Side-chain swaps in a minibinder against a ChsH2 OB-fold protein

The binder covered a set of largely nonpolar β-strands on the target, together with nearby loops bearing aromatic and basic side chains and part of a helix. The target was a ChsH2 C-terminal OB-fold domain-containing protein from Pseudomonadota.

Target sequence: MTETDPKTGPDEQFMAFLAQGRFMIQRGTLSGKHVFFPRVVAPGTGEDLEWVEASGIGVVHSTTVVRKRPPEPNFNVALVDLAEGPRMMSRVEGIDPAEVRIGMAVRARIIDGEDGPLVVFVPEATHDEAAAA

Starting binder, 75 residues: GREYSFEEIEREIEQAPLDRQLRIMFRMMLRLVRSAGPNGFEHTFASGKVMTFNRIEALALMKYLIDELIEFNQQ

This is the structural model for those sequences.
């Protein structure tokens, strides 16, 4: 990737991966440290970055909940710590927003959002729920 | 006194030369704030502490969360 093309920056590359159903994040080629938001070079060090597939595994760091009057669904915004290290702002779906807990294990899912493809999270089905089944 | 509406903030976000991911985060928080009723919304911090925020306080929380996330990712 030595040629620069002003038509396709890191943000557009990330969104193109999502449109293909691929959740990709960047990693420093020297440090191995994972990076998010999409960037040209790593913050602080300036090292080159490479795209790698994210595991999709995360843990809820904090959550903000709006309670709606039924039949409108409740919803949330959550900060999620990826297993690779970076933190993302997203939301947890597939569960009542009031039941989202700090430390909850979640897994990424790509959906079609109003502004294009979007990474959201759902509870990790194998965590504690295997025992409840 | 001077105040701004969520519609004005949305218009500025649409027109500003922001990084796309930053724009998405702003929109995500603005949608949450706009959907809040008179009782506002609840934030649960990493410590487990829960606080309720009204619409006036919402912009401060939004900035706090986005700044915290950016700072964390730069470490």
């Amino acid at each position: 990737m030595t040629e620069t093309d002003p038509k396709t920056g890191p943000d557009e590359q990330f969104m193109a991966f999502l449109a293909q159903g691929r959740f990709m994040i960047q990693r420093g080629t020297l440090s191995g440290k994972h990076v998010f938001f999409p960037r040209v070079v790593a913050p602080g060090t300036g090292e080159d970055l490479e795209w790698v597939e994210a595991s999709g595994i995360g843990v809820v760091h904090s959550t903000t909940v709006v309670r709606k009057r039924p039949p409108e669904p409740n919803f949330n915004v959550a900060l999620v710590d990826l297993a690779e290290g970076p933190r993302m702002m997203s939301r947890v779906e597939g569960i009542d927003p009031a039941e989202v807990r700090i430390g909850m294990a979640v897994r990424a899912r790509i959906i079609d959002g109003e502004d294009g493809p979007l990474v959201v999270f759902v509870p990790e089905a194998t965590h504690d729920e295997a025992a409840a089944a | 006194g001077r105040e701004y509406s969520f519609e004005e903030i949305e218009r500025e976000i649409e027109q500003a030369p922001l990084d796309r991911q930053l724009r998405i985060m702003f929109r995500m928080m603005l949608r949450l704030v706009r959907s809040a009723g008179p009782n506002g919304f609840e934030h649960t911090f990493a410590s487990g502490k829960v606080m309720t925020f009204n619409r006036i306080e919402a912009l401060a929380l939004m900035k706090y969360l986005i700044d915290e996330l950016i700072e964390f990712n730069q470490q």

None of these binders was made or assayed, and all structures and outcomes were computed. Every swap was in the binder and was applied to the running best, initially the starting design. Swaps were carried forward only where stated.

1. Owing to Phe41Arg, the complex was predicted to weaken greatly. Phe41, on the binder's first strand, had rested against target Thr64 and Val66. The variant could not be placed reliably, so its contacts are unknown, but a long, charged side chain probably suited this small, uncharged patch poorly.

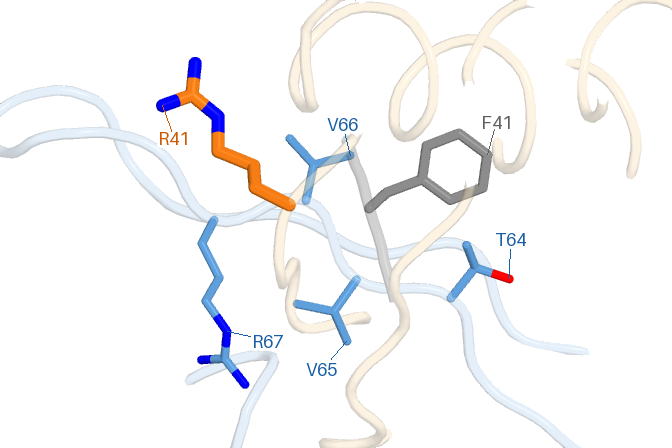
Phe41Arg laid onto the earlier design's pose, with the old side chain in gray, the new one in orange and target Thr64, Val65, Val66 and Arg67 in blue. Dashes in these pictures mark polar contacts in a single prediction; the text goes by what most predictions agree on, which may be fewer bonds.

2. Against the running best, Phe72Tyr was predicted to leave binding about the same. In the binder's third helix, Phe72 had leaned on target Arg87. Tyrosine kept that contact, touched target Pro86 and hydrogen-bonded to the backbone of target Gly85, with no evident benefit from the added hydroxyl.

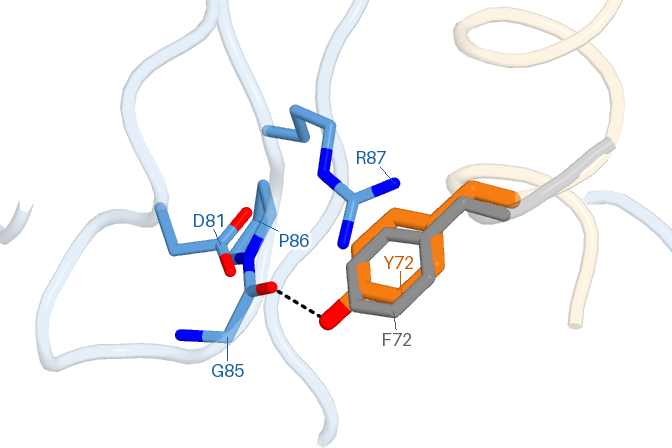
Phe72Tyr beside target Gly85, Pro86 and Arg87.

3. The Ala46Leu variant, modelled in complex with the target, was seemingly a far weaker binder. Ala46, in the loop after the binder's first strand, had sat against target His61. No dependable pose emerged with leucine, which may have been too bulky for the space.

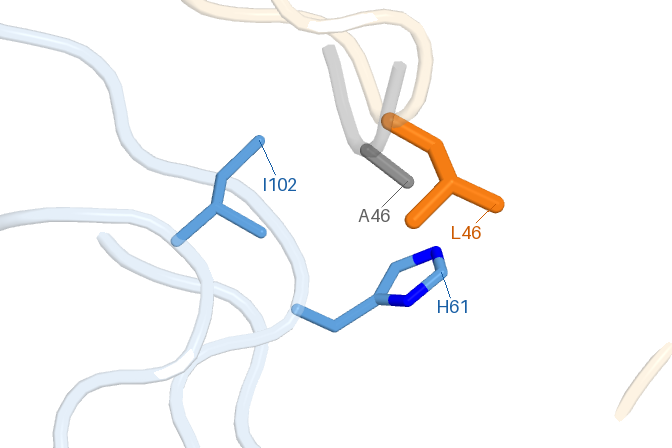
Ala46Leu with target His61 and Ile102.

4. When Glu68Trp was introduced into the running best, predicted binding declined sharply. Glu68, in the binder's third helix, had only grazed target His61, Leu79 and Arg87, whereas tryptophan pressed on the latter two. Binder Gln21 meanwhile left target Phe14, Phe37 and Pro38 for Met88 and Met89. The large ring may have changed how the binder sat.

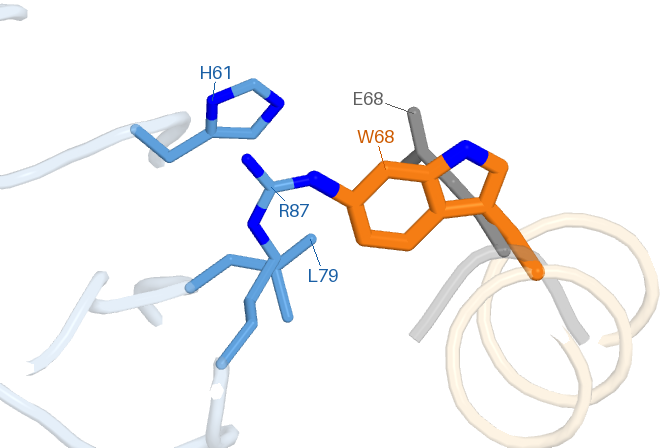
Glu68Trp near target His61, Leu79 and Arg87.

5. Following Ala46Pro and Phe72Gln, the complex showed impaired binding in the prediction. Proline kept alanine's contact with target His61. Glutamine stayed against target Arg87 and added hydrogen bonds to it and to the target's Gly85 backbone. A constrained loop or the missing aromatic ring could have been responsible, but the two were not separated.

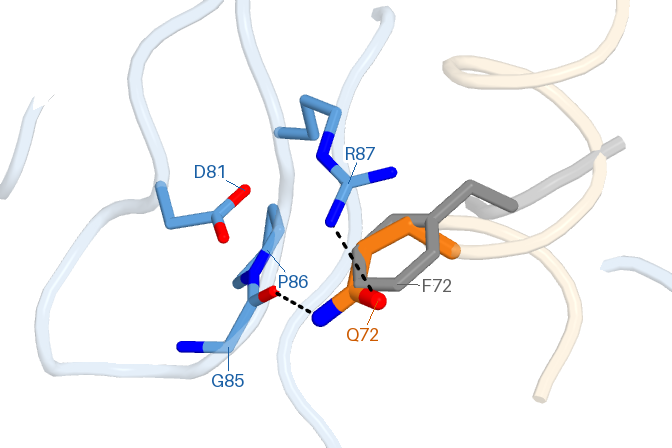
Phe72Gln beside target Gly85, Pro86 and Arg87.

6. Owing to Asn73Gln, the modelled complex weakened greatly. Asn73, near the end of the binder's third helix, had hydrogen-bonded to the backbone of target Phe36 and Arg87. Glutamine kept the Arg87 bond, lost the one to Phe36 and lay against target Phe37. Its extra methylene probably made the amide a poorer fit between these backbone segments.

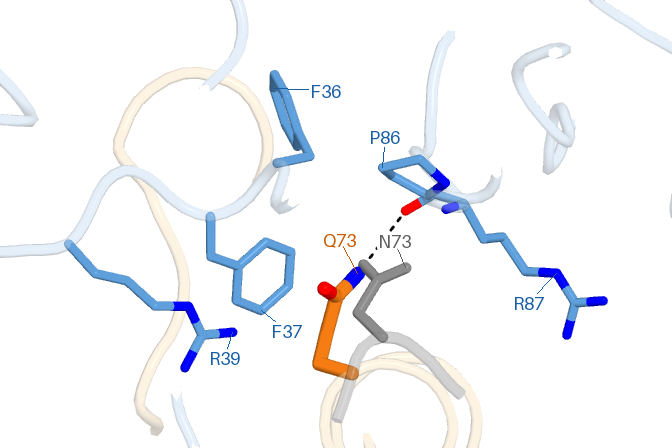
Asn73Gln among target Phe36, Phe37, Arg39 and Arg87.

7. Against the running best, Leu69Tyr was predicted to give a better binder, and it was carried forward. In the binder's third helix, Leu69 had touched target Phe37, Arg87, Met88 and Met89, while tyrosine lay against Phe37 and Met88. Binder Asp19 moved away from the like charge of target Asp11 and onto target Phe36 and Phe37, and binder Gln21 gained a hydrogen bond to the target's Met89 backbone. The gain may have owed more to these adjustments than to the ring's own packing.

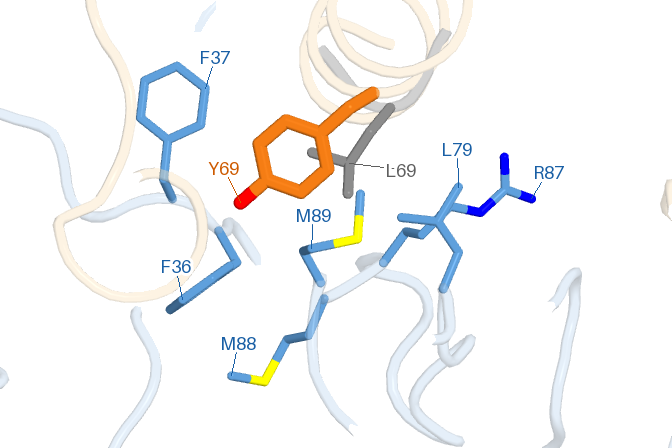
Leu69Tyr with target Phe37, Leu79, Arg87, Met88 and Met89.

8. The variant with Arg20Pro and Leu32Glu, modelled on the target, appeared to be a much weaker binder. Both sites lay in the binder's second helix. Proline still touched target Asp11 and Met15 but lost arginine's salt bridge and backbone hydrogen bond to Asp11. Glutamate formed a salt bridge with target Lys68, yet put a charge against target Val66 and Phe75, where leucine had been. Either swap could have caused the loss.

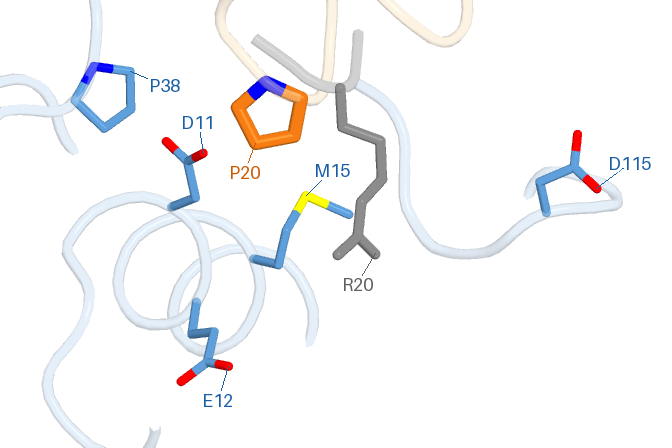
Arg20Pro near target Asp11, Met15 and Pro38.

9. When Phe45Arg was introduced, computed binding fell steeply. Phe45, on the binder's first strand, had only brushed target His61, Ser62 and Ile102, and arginine scarcely reached Ile102. Neighbouring binder Ala46 lost its contact with target His61. With so little direct contact at stake, the phenylalanine may have served to support the binder's own strand and loop.

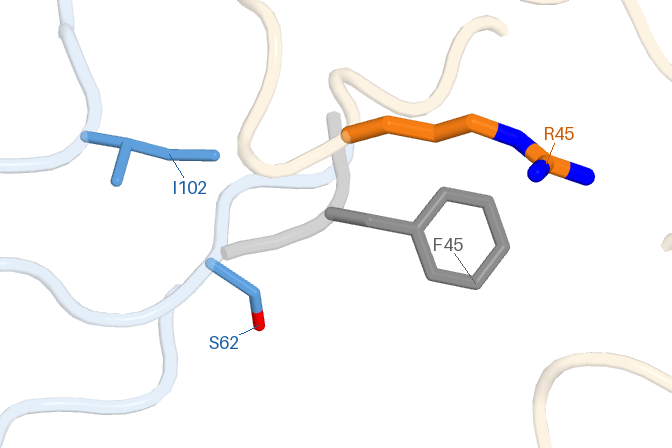
Phe45Arg with target Ser62 and Ile102.

10. Following Gln74Phe, the complex showed essentially unchanged predicted binding. Gln74, at the end of the binder's third helix, had made only glancing contact with target Arg39 and Pro43. Phenylalanine settled against target Phe37 and Arg39, but extra packing at this edge seemed to count for little.

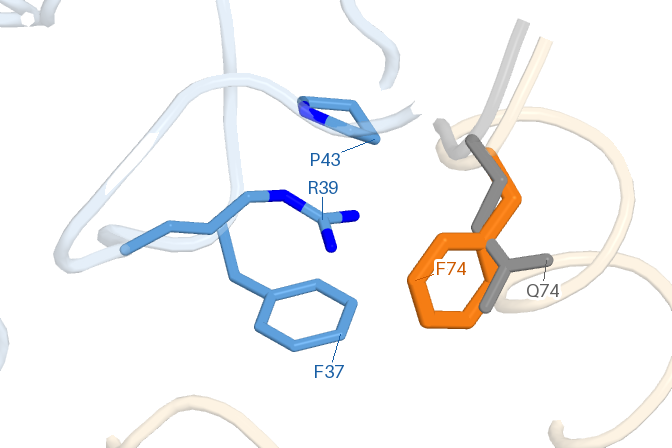
Gln74Phe beside target Phe37, Arg39 and Pro43.

11. Owing to Asn73Gln, this time in a binder carrying Tyr69, the complex was predicted to weaken greatly. Asparagine had touched target Phe36 and Arg87 and hydrogen-bonded to the Arg87 backbone. Glutamine traded these for packing and a backbone bond at target Phe37, while its own backbone still bonded to target Arg39. A loss in both settings suggested that side-chain length mattered here.

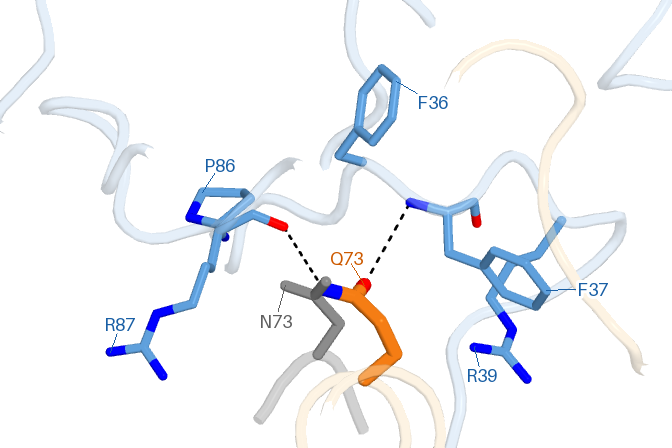
Asn73Gln with target Phe36, Phe37, Arg39 and Arg87.

12. Against the running best, Arg20Asn with Phe45Arg was predicted to leave a far poorer binder. Asn20 replaced the salt bridge to target Asp11 with a hydrogen bond and lost touch with target Met15. Arg45 hardly met the target, and binder Ala46 again parted from target His61. Phe45Arg alone had produced a large loss, so the effect of Arg20Asn could not be judged.

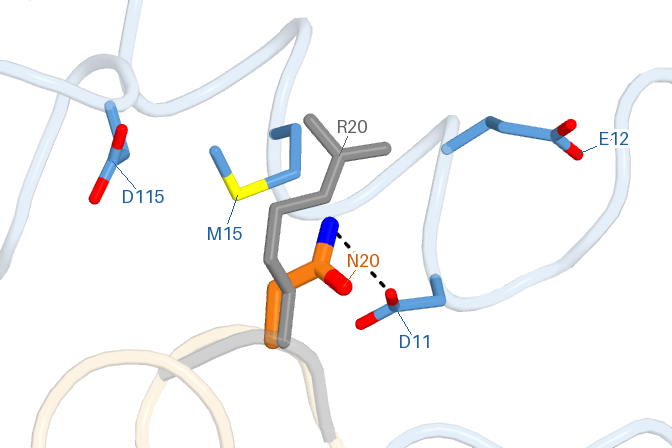
Arg20Asn near target Asp11, Glu12 and Met15.

13. The Phe41Val variant, modelled in complex with the target, was seemingly a stronger binder and became the running best. Valine kept phenylalanine's contact with target Val66. Binder Met29 also reached Val66, and the backbone of binder Asn39 gained a hydrogen bond to target Arg67. Being compact, nonpolar and well suited to strands, valine may have let this segment settle closer than phenylalanine or arginine could.

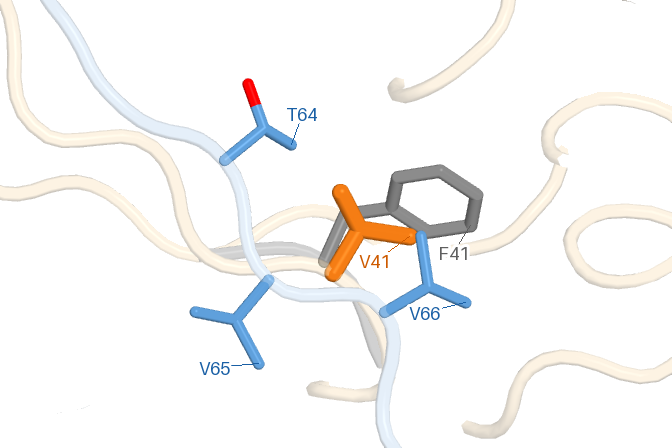
Phe41Val beside target Thr64, Val65 and Val66.

14. When Phe72Glu was introduced into the running best, predicted binding declined sharply. The ring had covered target Pro86 and Arg87. Glutamate made a salt bridge with Arg87 but gave up Pro86, and binder Tyr69 lost target Met88. Since tyrosine had been tolerated here, a flat aromatic face was probably worth more than a complementary charge.

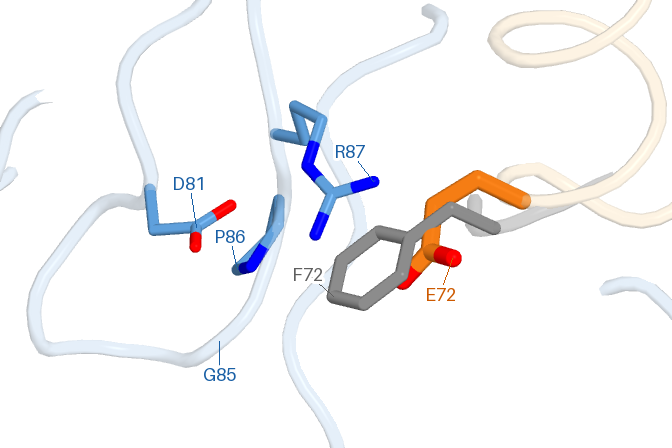
Phe72Glu with target Asp81, Pro86 and Arg87.

15. Following Phe72Arg and Asn73Gln, the modelled complex showed severely impaired binding. Arg72 hydrogen-bonded to the target's Gly85 backbone, but left target Pro86 and brought a positive charge close to target Arg87. Gln73 lost the bond to the Arg87 backbone and engaged target Phe37 and Arg39. Asn73Gln had been very costly alone, so any added penalty from charge repulsion remained uncertain.

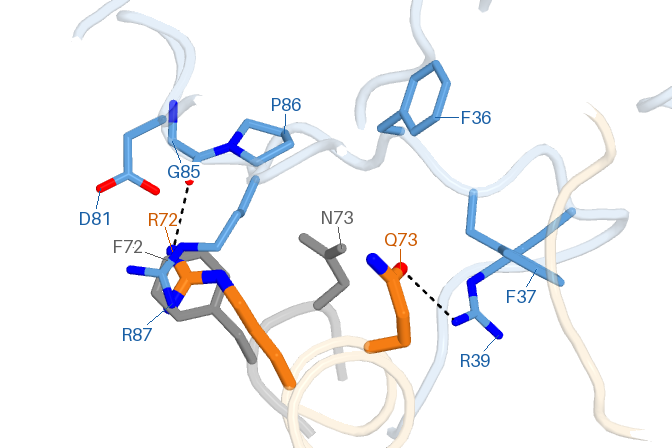
Phe72Arg and Asn73Gln among target Phe37, Arg39, Gly85 and Arg87.

16. Owing to Leu22Gly and Leu32Asn, the complex was predicted to strengthen, and both swaps were carried forward. In the binder's second helix, glycine gave up most of Leu22's contact with target Met89. Leu32 had rested on target Lys68 and Phe75, whereas asparagine lay against target Val66 and Phe75 and hydrogen-bonded to Lys68. Binder Ser35 also bonded to that lysine, and binder Met25 reached target Arg91. A neutral partner for the lysine or extra room for the helix may have helped, but neither swap was tried alone.

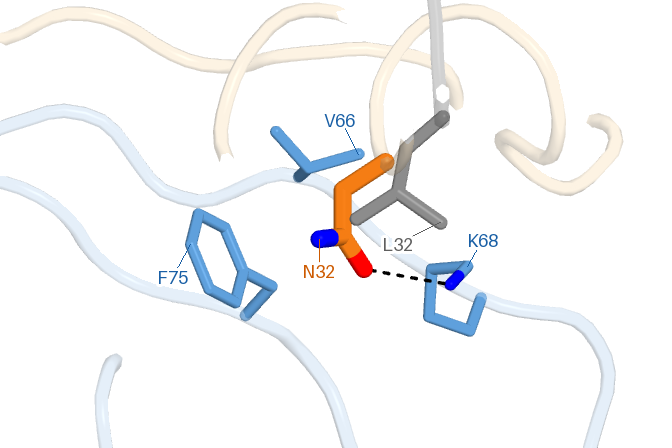
Leu32Asn beside target Val66, Lys68 and Phe75.

17. Against the running best, Tyr69Val was predicted to leave binding about the same. Tyrosine had by then touched target Phe37, Leu79, Met88 and Met89 and hydrogen-bonded to the Met89 backbone. Valine met only target Leu79 and Arg87. The contacts did not explain why so much could be given up.

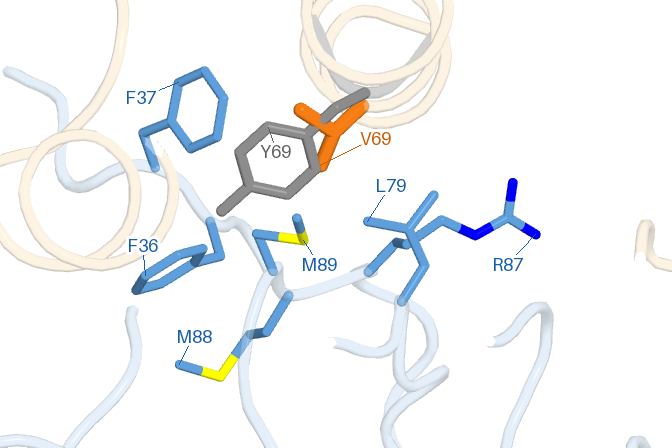
Tyr69Val with target Phe37, Leu79, Arg87 and Met89.

18. The variant with Met29Val and Asn39Leu, modelled on the target, seemed no different as a binder. In the binder's second helix, Val29 kept target Val77 but lost target Thr64. In the following loop, Leu39 stayed against target Arg67 without the earlier backbone hydrogen bond. The lost contacts appeared dispensable, unless the swaps offset each other.

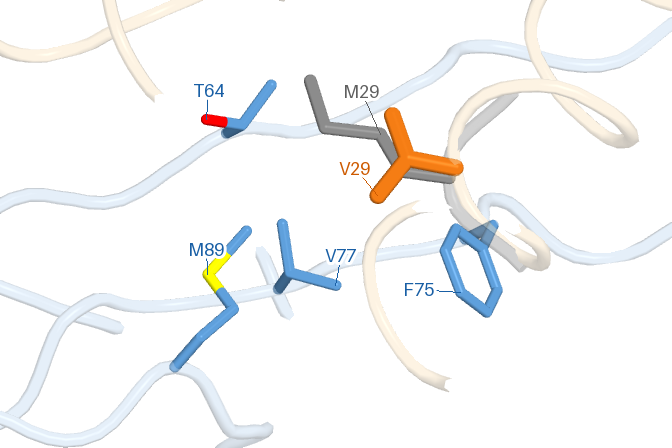
Met29Val near target Thr64, Phe75 and Val77.

19. When Gln21Asn was introduced, predicted binding held steady. Gln21, in the binder's second helix, had hydrogen-bonded to the backbone of target Met89 and Val119. The shorter amide kept the Val119 bond and exchanged contact with target Leu118 for target Met88, which apparently sufficed.

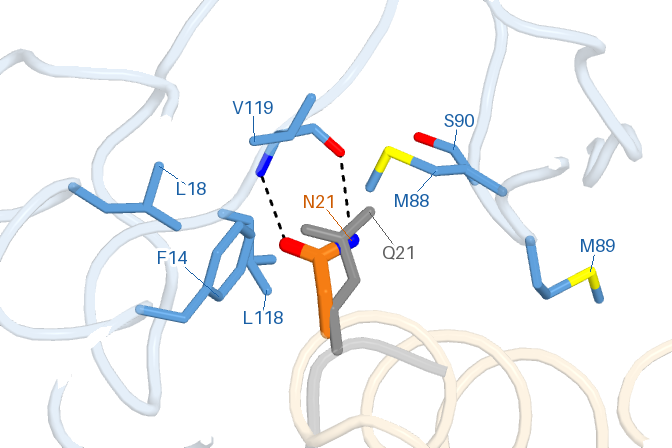
Gln21Asn among target Met88, Met89, Leu118 and Val119.

The best design overall was variant 16, carrying Leu22Gly, Leu32Asn, Phe41Val and Leu69Tyr. It was predicted to bind far better than the start, and its interface was modelled with confidence.

Final sequence: GREYSFEEIEREIEQAPLDRQGRIMFRMMLRNVRSAGPNGVEHTFASGKVMTFNRIEALALMKYLIDEYIEFNQQ

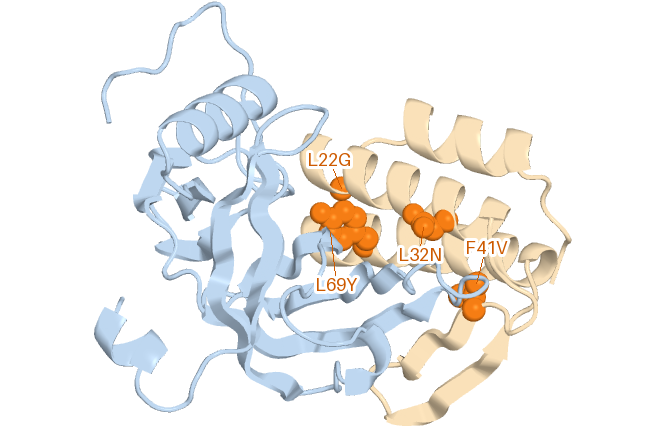
The whole final complex, with the target in pale blue, the binder in pale orange and the side chains that differ from the start as orange spheres.

Against this target, the predictions favored a binder strand paired through the backbone of Glu42 and Thr44 with target Val65 and Thr63. Around that pairing they preferred a compact nonpolar residue at binder position 41, phenylalanine at 45 and a small residue at 46. They strongly disfavored arginine at 41 or 45 and leucine at 46.

In the binder's third helix, the predictions favored an aromatic ring at 72 over target Pro86 and Arg87, and asparagine at 73 to bond with the target backbone. Tyrosine outperformed leucine at binder position 69, although valine later did about as well. The swaps to avoid were Glu68Trp, Phe72Glu and Asn73Gln.

In the second helix, the favored design combined Gly22 with a neutral Asn32 beside target Lys68 and kept Arg20 near target Asp11, while Pro20 together with Glu32 was strongly disfavored. Binder positions 21, 29, 39 and 74 tolerated the swaps tried. Throughout, an added hydrogen bond or salt bridge did not by itself ensure better predicted binding.